# Mutating a nanobody against a YdeI/OmpD-associated protein

The starting design is a 116-residue nanobody that sits against a largely helical surface of its target, a Bacillales protein annotated as bacteriocin-protection, YdeI or OmpD-associated.

Target sequence, possibly a single domain: MKFSRMVKLDDIYIIVGLKQQTVRKKSTASSQRVKDYIDDIPKIEEDLADVPKELAFYQSLTSGYKKDWARYVYSAKQEATREKRRQEMKEILSLGFKTKELYRQGK

Starting nanobody: QVQLVESGGGLVQPGGRLRLSCAASGFTFSRGFFQWYRQSPGTERELVAAISASGKYADYGDSVKGRFTISRDNAKTTVYLEMNSLKPEDTATYYCSADVSLREYWGRGTQVTVSS

A model of the two together, with the target as the first chain:
């Protein structure tokens, strides 16, 4: 039996579901790898160009935290949502938090 | 205190037009991400349109693309929804929503009814 993976909360991912029961001719759920968004990190750095202090803080983060921000922004498909998430990111980084979830917990 | 006040709803015939307004106060308007949602009785709330804080990007639900246009006027601190080619299925209460400074705010809604 194959289970979906769960990602721990301090990395902020929760997955699901689990479920599908099937085994398919070729498993579609298991064939879709979780995109790690590493190629979007340079885009995040461009997005932070107008806030140099926040950019420097972002650049000091571990690769996991950098990818988390890239996922938060670029997993959104709509550009208005991406712009909203960039603004949220700038604000949270300006407060010294490494992730949105840490901000929510530690305000 | 943050306020979002929608207006401009009403009764209109199929094929008609309306413009909804969302007057915003109590926060820095230019930092707000605004959305219009709608809800009919017995259904879940549906995203209709969104506009980014810069105004550069607007997104639309599939059922309203090409018929509705969201816009904002920072000088009047107001967001608009221009609604053209209205259909009976557009009948709903329309809500303005703003996300700003990591908080979400909602107006009380304005009724739009499209009927012969």
């Amino acid at each position: 039996m194959k289970f979906s993976r769960m990602v721990k909360l301090d990395d902020i991912y929760i997955i699901v579901g689990l479920k599908q029961q099937t085994v398919r001719k070729k498993s579609t759920a298991s064939s879709q790898r979780v995109k790690d968004y590493i190629d979007d990190i340079p885009k995040i750095e461009e997005d932070l160009a107008d806030v140099p202090k926040e950019l420097a803080f972002y650049q000091s983060l571990t690769s996991g935290y950098k990818k988390d921000w890239a996922r938060y922004v670029y997993s959104a498909k709509q550009e208005a949502t991406r712009e909203k998430r960039r603004q949220e990111m700038k604000e949270i980084l300006s407060l010294g938090f490494k992730t949105k979830e840490l901000y929510r917990q530690g305000k | 205190q943050v306020q979002l006040v929608e207006s401009g709803g009403g009764l209109v015939q199929p094929g008609g037009r309306l413009r909804l307004s969302c007057a915003a106060s109590g926060f820095t308007f230019s930092r707000g991400f605004f959305q219009w949602y709608r809800q009919s009785p017995g259904t879940e709330r549906e995203l209709v349109a969104a506009i980014s804080a810069s105004g550069k990007y607007a997104d639309y639900g599939d059922s309203v693309k090409g018929r509705f246009t969201i816009s904002r006027d920072n000088a009047k601190t107001t967001v608009y929804l221009e609604m053209n080619s209205l259909k009976p299925e557009d009948t709903a209460t329309y809500y303005c929503s703003a996300d700003v400074s990591l908080r979400e705010y909602w107006g009380r809604g304005t009724q739009v009814t499209v009927s012969s």

Residues are numbered sequentially along each chain, without an antibody numbering scheme. All structures and outcomes here are computational predictions, untested by experiment.

In the binder's CDR1 loop, Phe33 rests on target Ala80 and Lys84. In CDR2, Ser52, Ala53 and Ser54 hydrogen-bond to target Glu83, while Tyr57 lies across target Glu79, Ala80 and Glu83. In CDR3, Asp99 forms a salt bridge with target Lys84, and Leu102 nestles against target Glu88, Glu91, Ile92 and Tyr103.

Each round mutates the template, meaning the best design so far, and is judged against it.

## Round 1: Asp59Met and Leu102Asn

In the computational model, do Asp59Met and Leu102Asn tighten or loosen the complex?

Prediction: They loosen it, and the template stays.

Binder Asp59 touches target Gln78 and hydrogen-bonds to the target's Ala80 backbone, a bond methionine is poorly suited to keep. Asparagine puts a polar amide in Leu102's partly hydrophobic site. The variant cannot be placed reliably, and either mutation could be responsible.

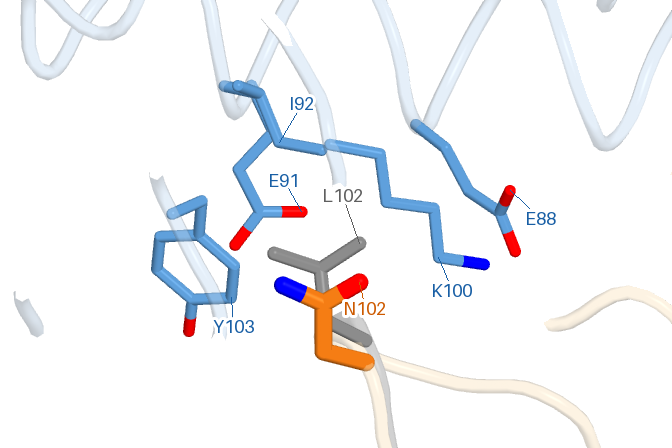
Leu102Asn overlaid on the template's pose, with the old side chain gray, the new one orange, and target residues including Ile92 and Tyr103 blue. Dashes in these pictures mark polar contacts in a single prediction; the description keeps to bonds found in a majority of the models.

## Round 2: Ser52Asp and Tyr57Trp

Is the variant with Ser52Asp and Tyr57Trp a stronger binder?

Prediction: Yes, it is modelled as far stronger and becomes the template.

Binder Trp57 covers target Glu79, Ala80 and Glu83 as tyrosine did, perhaps burying more surface with its larger ring. Asp52 gives up serine's hydrogen bond and puts a negative charge near target Glu83, which does not explain a gain.

The pose also shifts. Binder Ala53 and Ser54 lose their backbone bonds to target Glu83, binder Phe33 trades target Ala80 for Glu83 and Gln87, and binder Arg31 gains a backbone bond to target Gln87. This round cannot divide the credit between the mutations.

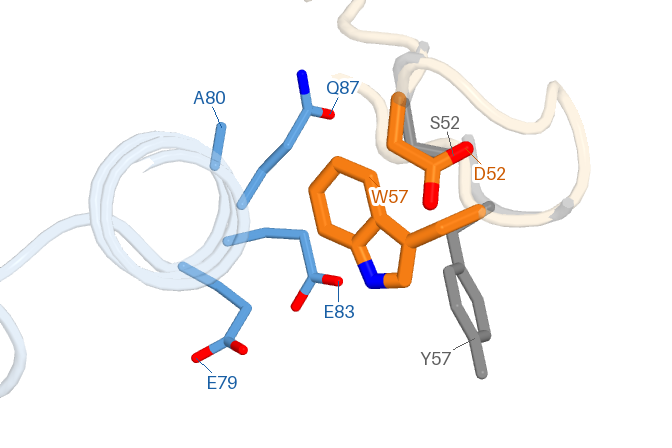
Tyr57Trp and Ser52Asp near target Glu79, Ala80, Glu83 and Gln87, with the old binder overlaid on the new pose.

## Round 3: Phe33Leu and Leu102Met

Is this binder improved by Phe33Leu and Leu102Met?

Prediction: It appears not; computed binding worsens sharply.

In the template, Phe33 lies against target Glu83, Lys84 and Gln87, and Leu102 against target Glu88, Ile92, Lys100, Tyr103 and Arg104. Both replacements are hydrophobic, yet no dependable pose emerges, suggesting that shape matters at one or both sites.

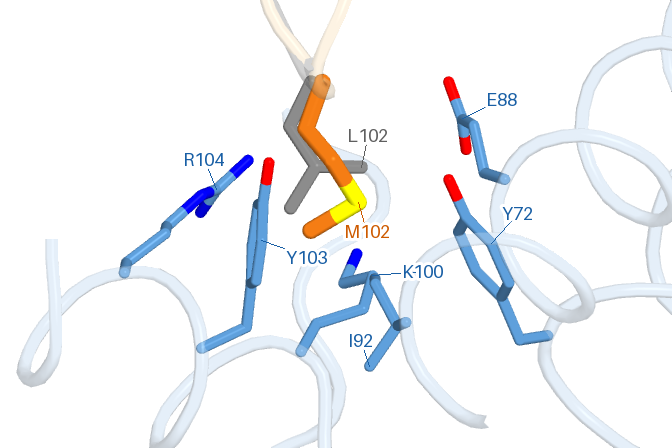
Leu102Met overlaid among target Glu88, Ile92, Lys100, Tyr103 and Arg104.

## Round 4: Phe33Ser

Were the binder to carry Phe33Ser, how would it fare?

Prediction: Likely far worse than the template.

A small, polar serine cannot cover the carbon-rich stems of target Glu83, Lys84 and Gln87 as the ring does. This mutation alone leaves the pose uncertain, so Phe33 looks like an anchor.

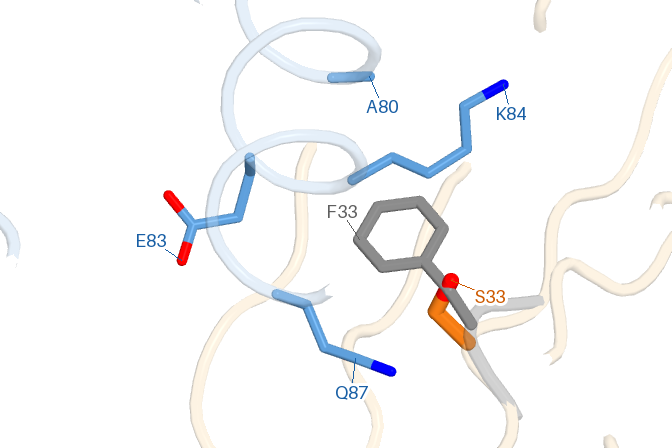
Phe33Ser overlaid beside target Ala80, Glu83, Lys84 and Gln87.

## Round 5: Gln35Asp and Ala53Thr

Do Gln35Asp and Ala53Thr tighten or loosen the modelled complex?

Prediction: They loosen it greatly.

Binder Gln35 only grazes target Ala80 and Lys84, while Ala53 makes a backbone hydrogen bond to target Gln87. The added charge or threonine's branch may disturb the fit, but the variant's placement is too doubtful to tell.

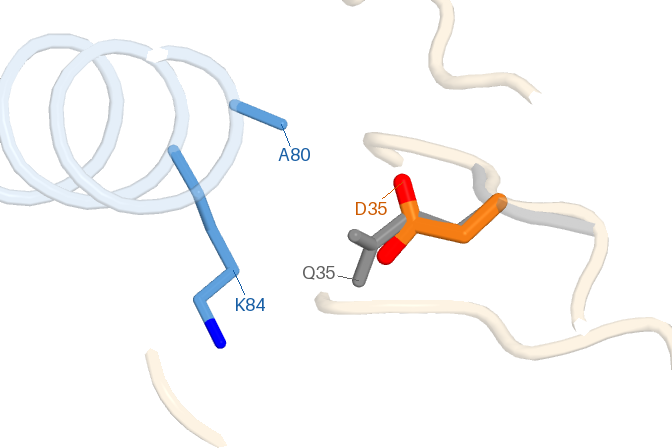
Gln35Asp overlaid near target Ala80 and Lys84.

## Round 6: Trp57Ile

Is the Trp57Ile variant a stronger binder?

Prediction: No, it is expected to be much weaker.

Tryptophan spreads a flat face over target Glu79, Ala80 and Glu83. With the compact, branched isoleucine, no convincing arrangement appears. Hydrophobicity alone seems insufficient here.

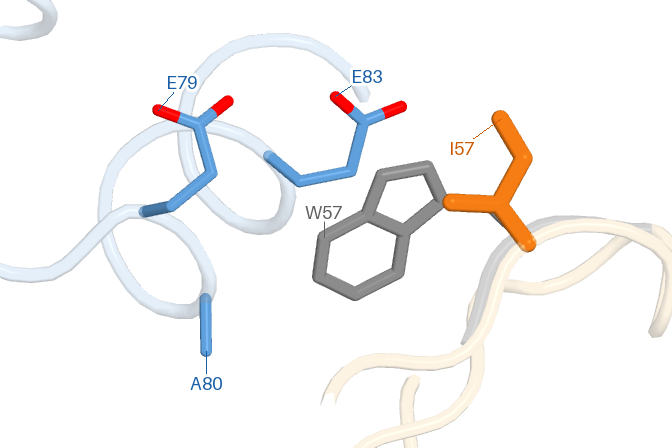
Trp57Ile overlaid against target Glu79, Ala80 and Glu83.

## Round 7: Phe33Gly

Does Phe33Gly improve this binder?

Prediction: Apparently not; predicted binding falls steeply.

Glycine removes the side chain that meets target Glu83, Lys84 and Gln87, and the binder has no clear seat. As with serine, the missing ring is the likely cause.

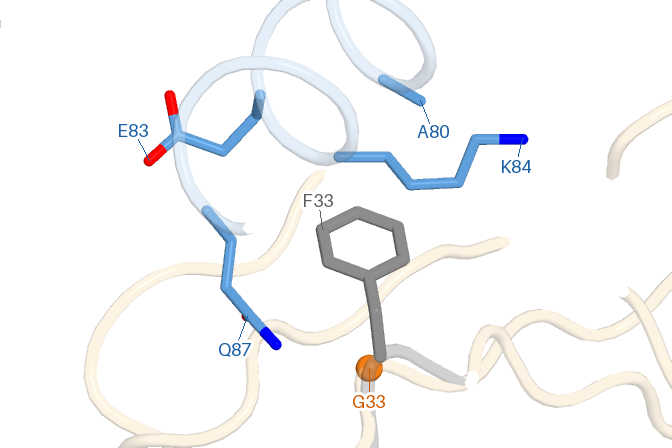
Phe33Gly overlaid beside target Ala80, Glu83, Lys84 and Gln87.

## Round 8: Ala53Ile and Leu102Gly

How would a binder carrying Ala53Ile and Leu102Gly fare?

Prediction: Probably much worse than the template.

Isoleucine adds bulk where binder Ala53 bonds to target Gln87, and glycine removes the leucine side chain from beside target Ile92 and Tyr103. Either crowding or an emptied site could explain why no trustworthy pose remains.

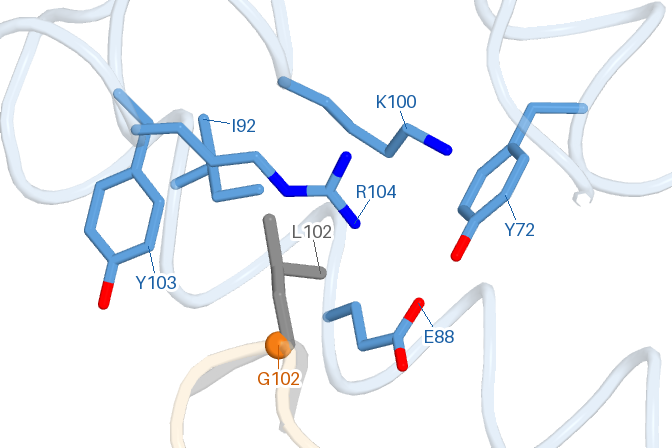
Leu102Gly overlaid among target Glu88, Ile92, Lys100, Tyr103 and Arg104.

## Round 9: Ser101Gly

In the model, does Ser101Gly tighten or loosen the complex?

Prediction: It tightens the complex, and this variant becomes the template.

Binder Ser101 hydrogen-bonds to target Glu91, whereas Gly101 merely brushes target Tyr103 and Lys107. These contacts do not explain the gain. Glycine allows backbone angles that other residues disfavor, which may help CDR3 settle.

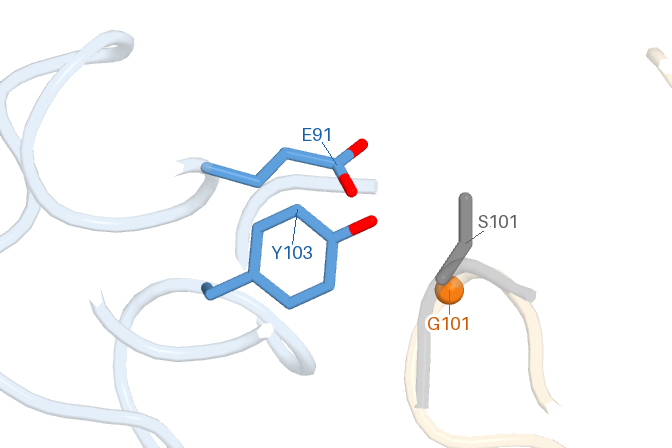
Ser101Gly with target Glu91 and Tyr103.

## Round 10: Phe33Arg

Does Phe33Arg make a stronger binder?

Prediction: No, a far weaker one in the model.

Arginine could in principle pair with target Glu83, but it also brings positive charge toward target Lys84 and lacks the aromatic ring. The pose becomes unreliable, again pointing to lost ring packing.

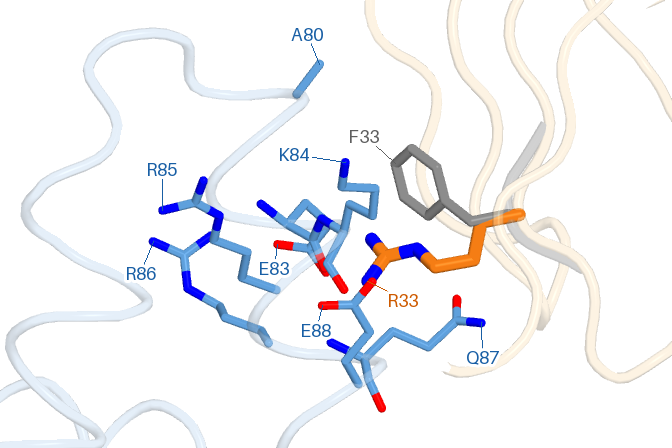
Phe33Arg overlaid near target Ala80 and the stretch from Glu83 to Glu88.

## Round 11: Trp57Tyr and Gly101Ser

Is the binder improved by Trp57Tyr and Gly101Ser?

Prediction: It seems not; modelled binding is far worse.

These reversions shrink the ring over target Glu79, Ala80 and Glu83 and restore serine in CDR3, leaving no well-defined complex. The round 2 design holds a pose with Ser101, so tryptophan appears important, at least alongside binder Asp52.

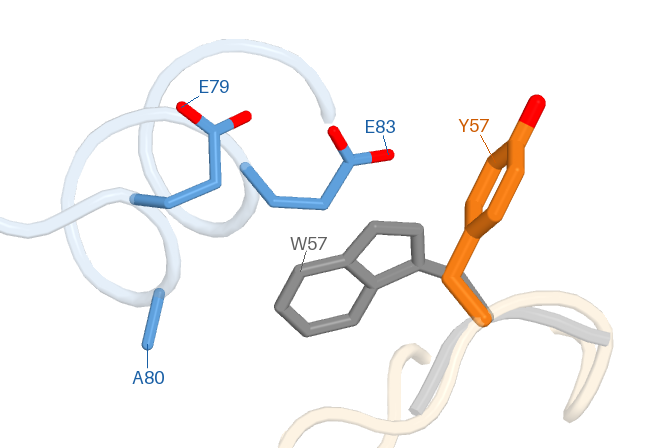
Trp57Tyr overlaid against target Glu79, Ala80 and Glu83.

## Round 12: Gly32Gln and Gly101Ile

Were the binder to carry Gly32Gln and Gly101Ile, how would it compare?

Prediction: Likely far below the template.

Binder Gly32 skims target Gln87, and Gly101 skims target Tyr103 and Lys107. The variant's position is unresolved. Either glycine may provide room or flexibility that a larger residue takes away.

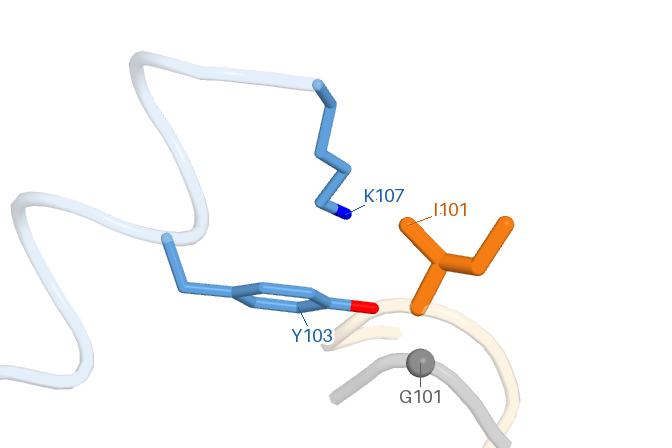
Gly101Ile overlaid near target Tyr103 and Lys107.

## Round 13: Gly32Arg and Asp99Tyr

Do Gly32Arg and Asp99Tyr tighten or loosen the computed complex?

Prediction: They loosen it severely.

Replacing binder Asp99 removes a like charge near target Glu88 but sacrifices the salt bridge to target Lys84. Arginine adds bulk beside target Gln87. Without a credible pose or separate variants, the cause stays open.

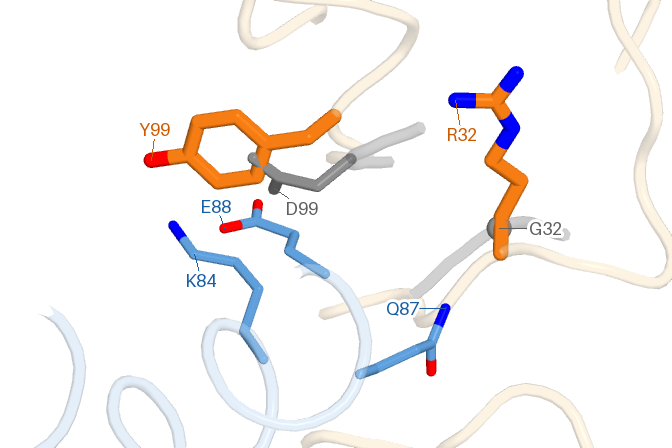
Asp99Tyr and Gly32Arg overlaid near target Lys84, Gln87 and Glu88.

## Round 14: Phe33His and Asp52Ala

Is the variant with Phe33His and Asp52Ala a stronger binder?

Prediction: No, its expected binding is much weaker.

Alanine should ease repulsion from target Glu83, yet the binder does not dock convincingly. Histidine's smaller, more polar ring may cover target Lys84 and Gln87 poorly, although losing Asp52 could also contribute.

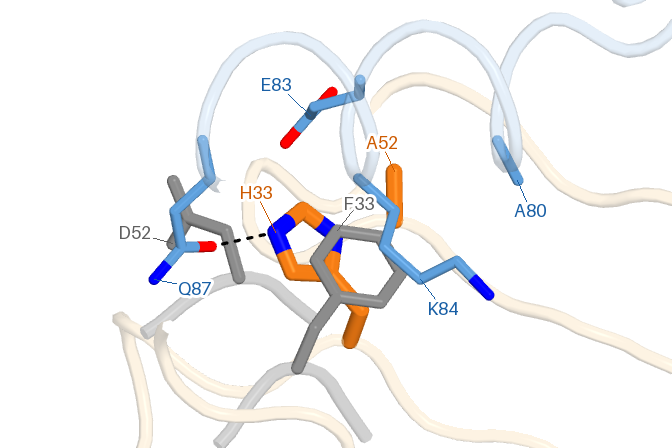
Phe33His and Asp52Ala with target Ala80, Glu83, Lys84 and Gln87.

## Round 15: Arg31Lys and Trp57Tyr

Do Arg31Lys and Trp57Tyr improve the binder?

Prediction: It appears not; computed binding drops a long way.

Binder Arg31 has a backbone bond to target Gln87 and a salt bridge with target Glu91. Lysine keeps the charge with less reach, and tyrosine offers less ring surface. The pose is in doubt, as in round 11, which shares Trp57Tyr, so lysine's own effect is unknown.

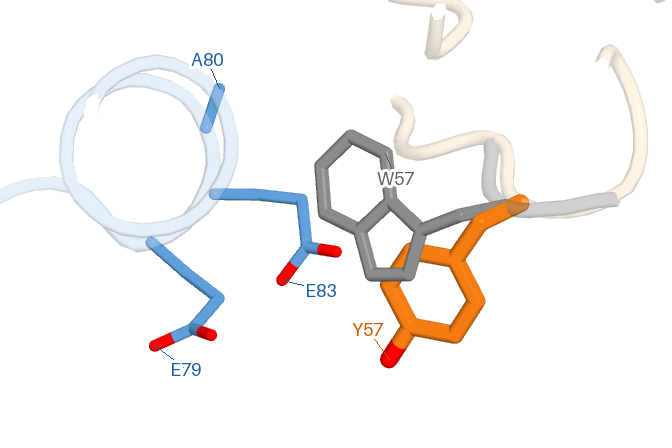
Trp57Tyr overlaid beside target Glu79, Ala80 and Glu83.

## Round 16: Asp59Tyr

How would the binder fare with Asp59Tyr?

Prediction: Likely worse than the template.

Binder Asp59 now makes only glancing contact with target Glu79, while Tyr59 rests against target Ala80. The contacts do not account for the decline, a reminder that extra packing need not help.

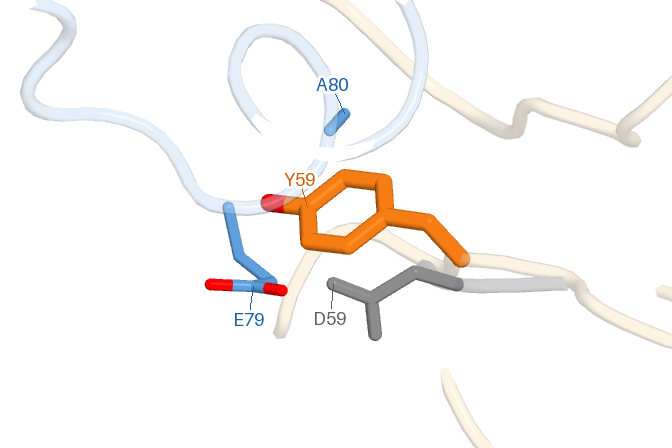
Asp59Tyr with target Glu79 and Ala80.

## Round 17: Phe33Trp and Gln35Asn

In the model, do Phe33Trp and Gln35Asn tighten or loosen the complex?

Prediction: They loosen it greatly.

No reliable pose is found. Binder Gln35 has no lasting target contact in this template, so tryptophan may simply be too large against target Glu83, Lys84 and Gln87. An indirect effect of Asn35 remains possible.

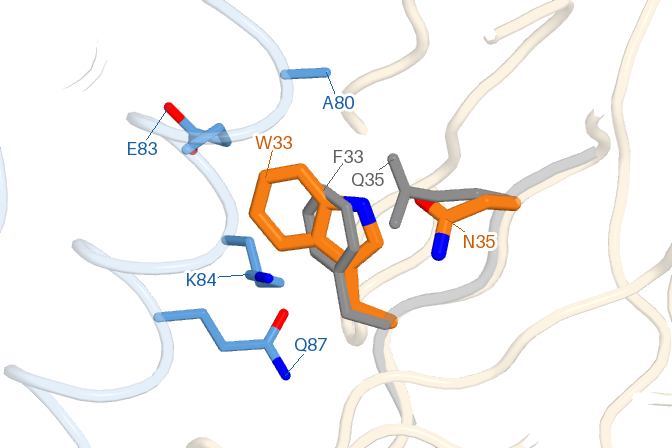
Phe33Trp and Gln35Asn overlaid near target Ala80, Glu83, Lys84 and Gln87.

## Round 18: Ala53Val and Arg103Ile

Do Ala53Val and Arg103Ile make a stronger binder?

Prediction: No, it is predicted to be weaker, and the template stays.

Binder Arg103 sits near the like-charged target Lys107, while Ile103 makes no consistent contact. Val53 only brushes target Gln87, and the backbone bonds from binder positions 53 and 31 to that residue disappear. Their loss may outweigh any relief from repulsion.

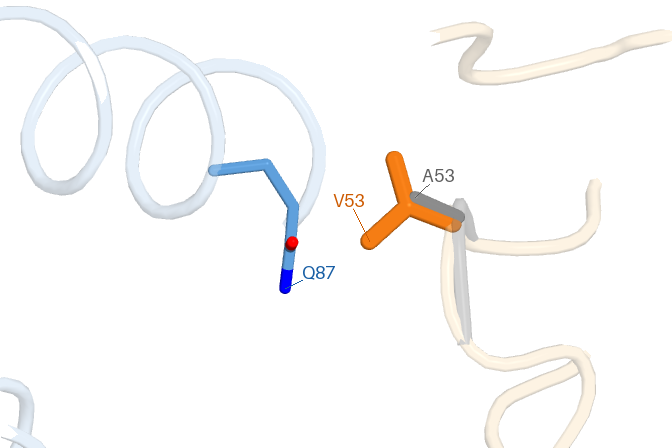
Ala53Val beside target Gln87, with the old binder overlaid on the new pose.

## The resulting design

The best design comes from round 9 and carries Ser52Asp, Tyr57Trp and Ser101Gly. It is predicted to bind far better than the start, with moderate confidence in its interface.

Final sequence: QVQLVESGGGLVQPGGRLRLSCAASGFTFSRGFFQWYRQSPGTERELVAAIDASGKWADYGDSVKGRFTISRDNAKTTVYLEMNSLKPEDTATYYCSADVGLREYWGRGTQVTVSS

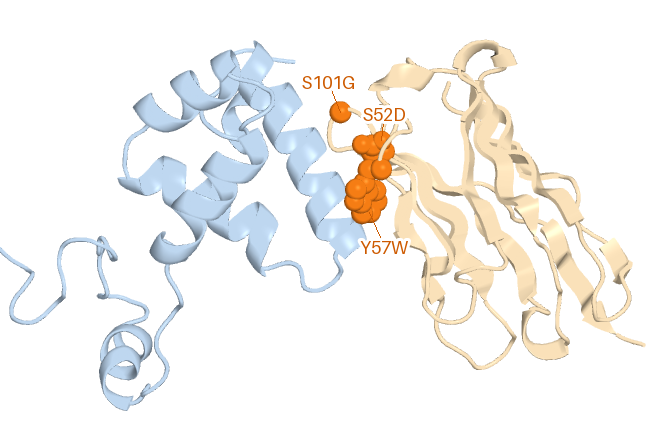
The whole final complex, with the target pale blue, the binder pale orange and side chains that differ from the start as orange spheres.

## What this target wants from a binder

The predictions most clearly favor aromatic faces against the target helix from Glu79 to Gln87: phenylalanine at binder position 33 and tryptophan at 57. They also favor glycine over serine at binder position 101.

Other preferences rest on paired mutations and are less certain. The favored binder keeps Leu102 against target Ile92 and Tyr103, Asp99 paired with target Lys84, and Arg31 paired with target Glu91. Its Arg31 and small Ala53 make backbone bonds to target Gln87. Binder Asp52 is retained, though its own value is unresolved.

On the binder, the predictions argue against replacing either ring, placing tyrosine at 59 and, more tentatively, adding bulk at 32, 53 or 101.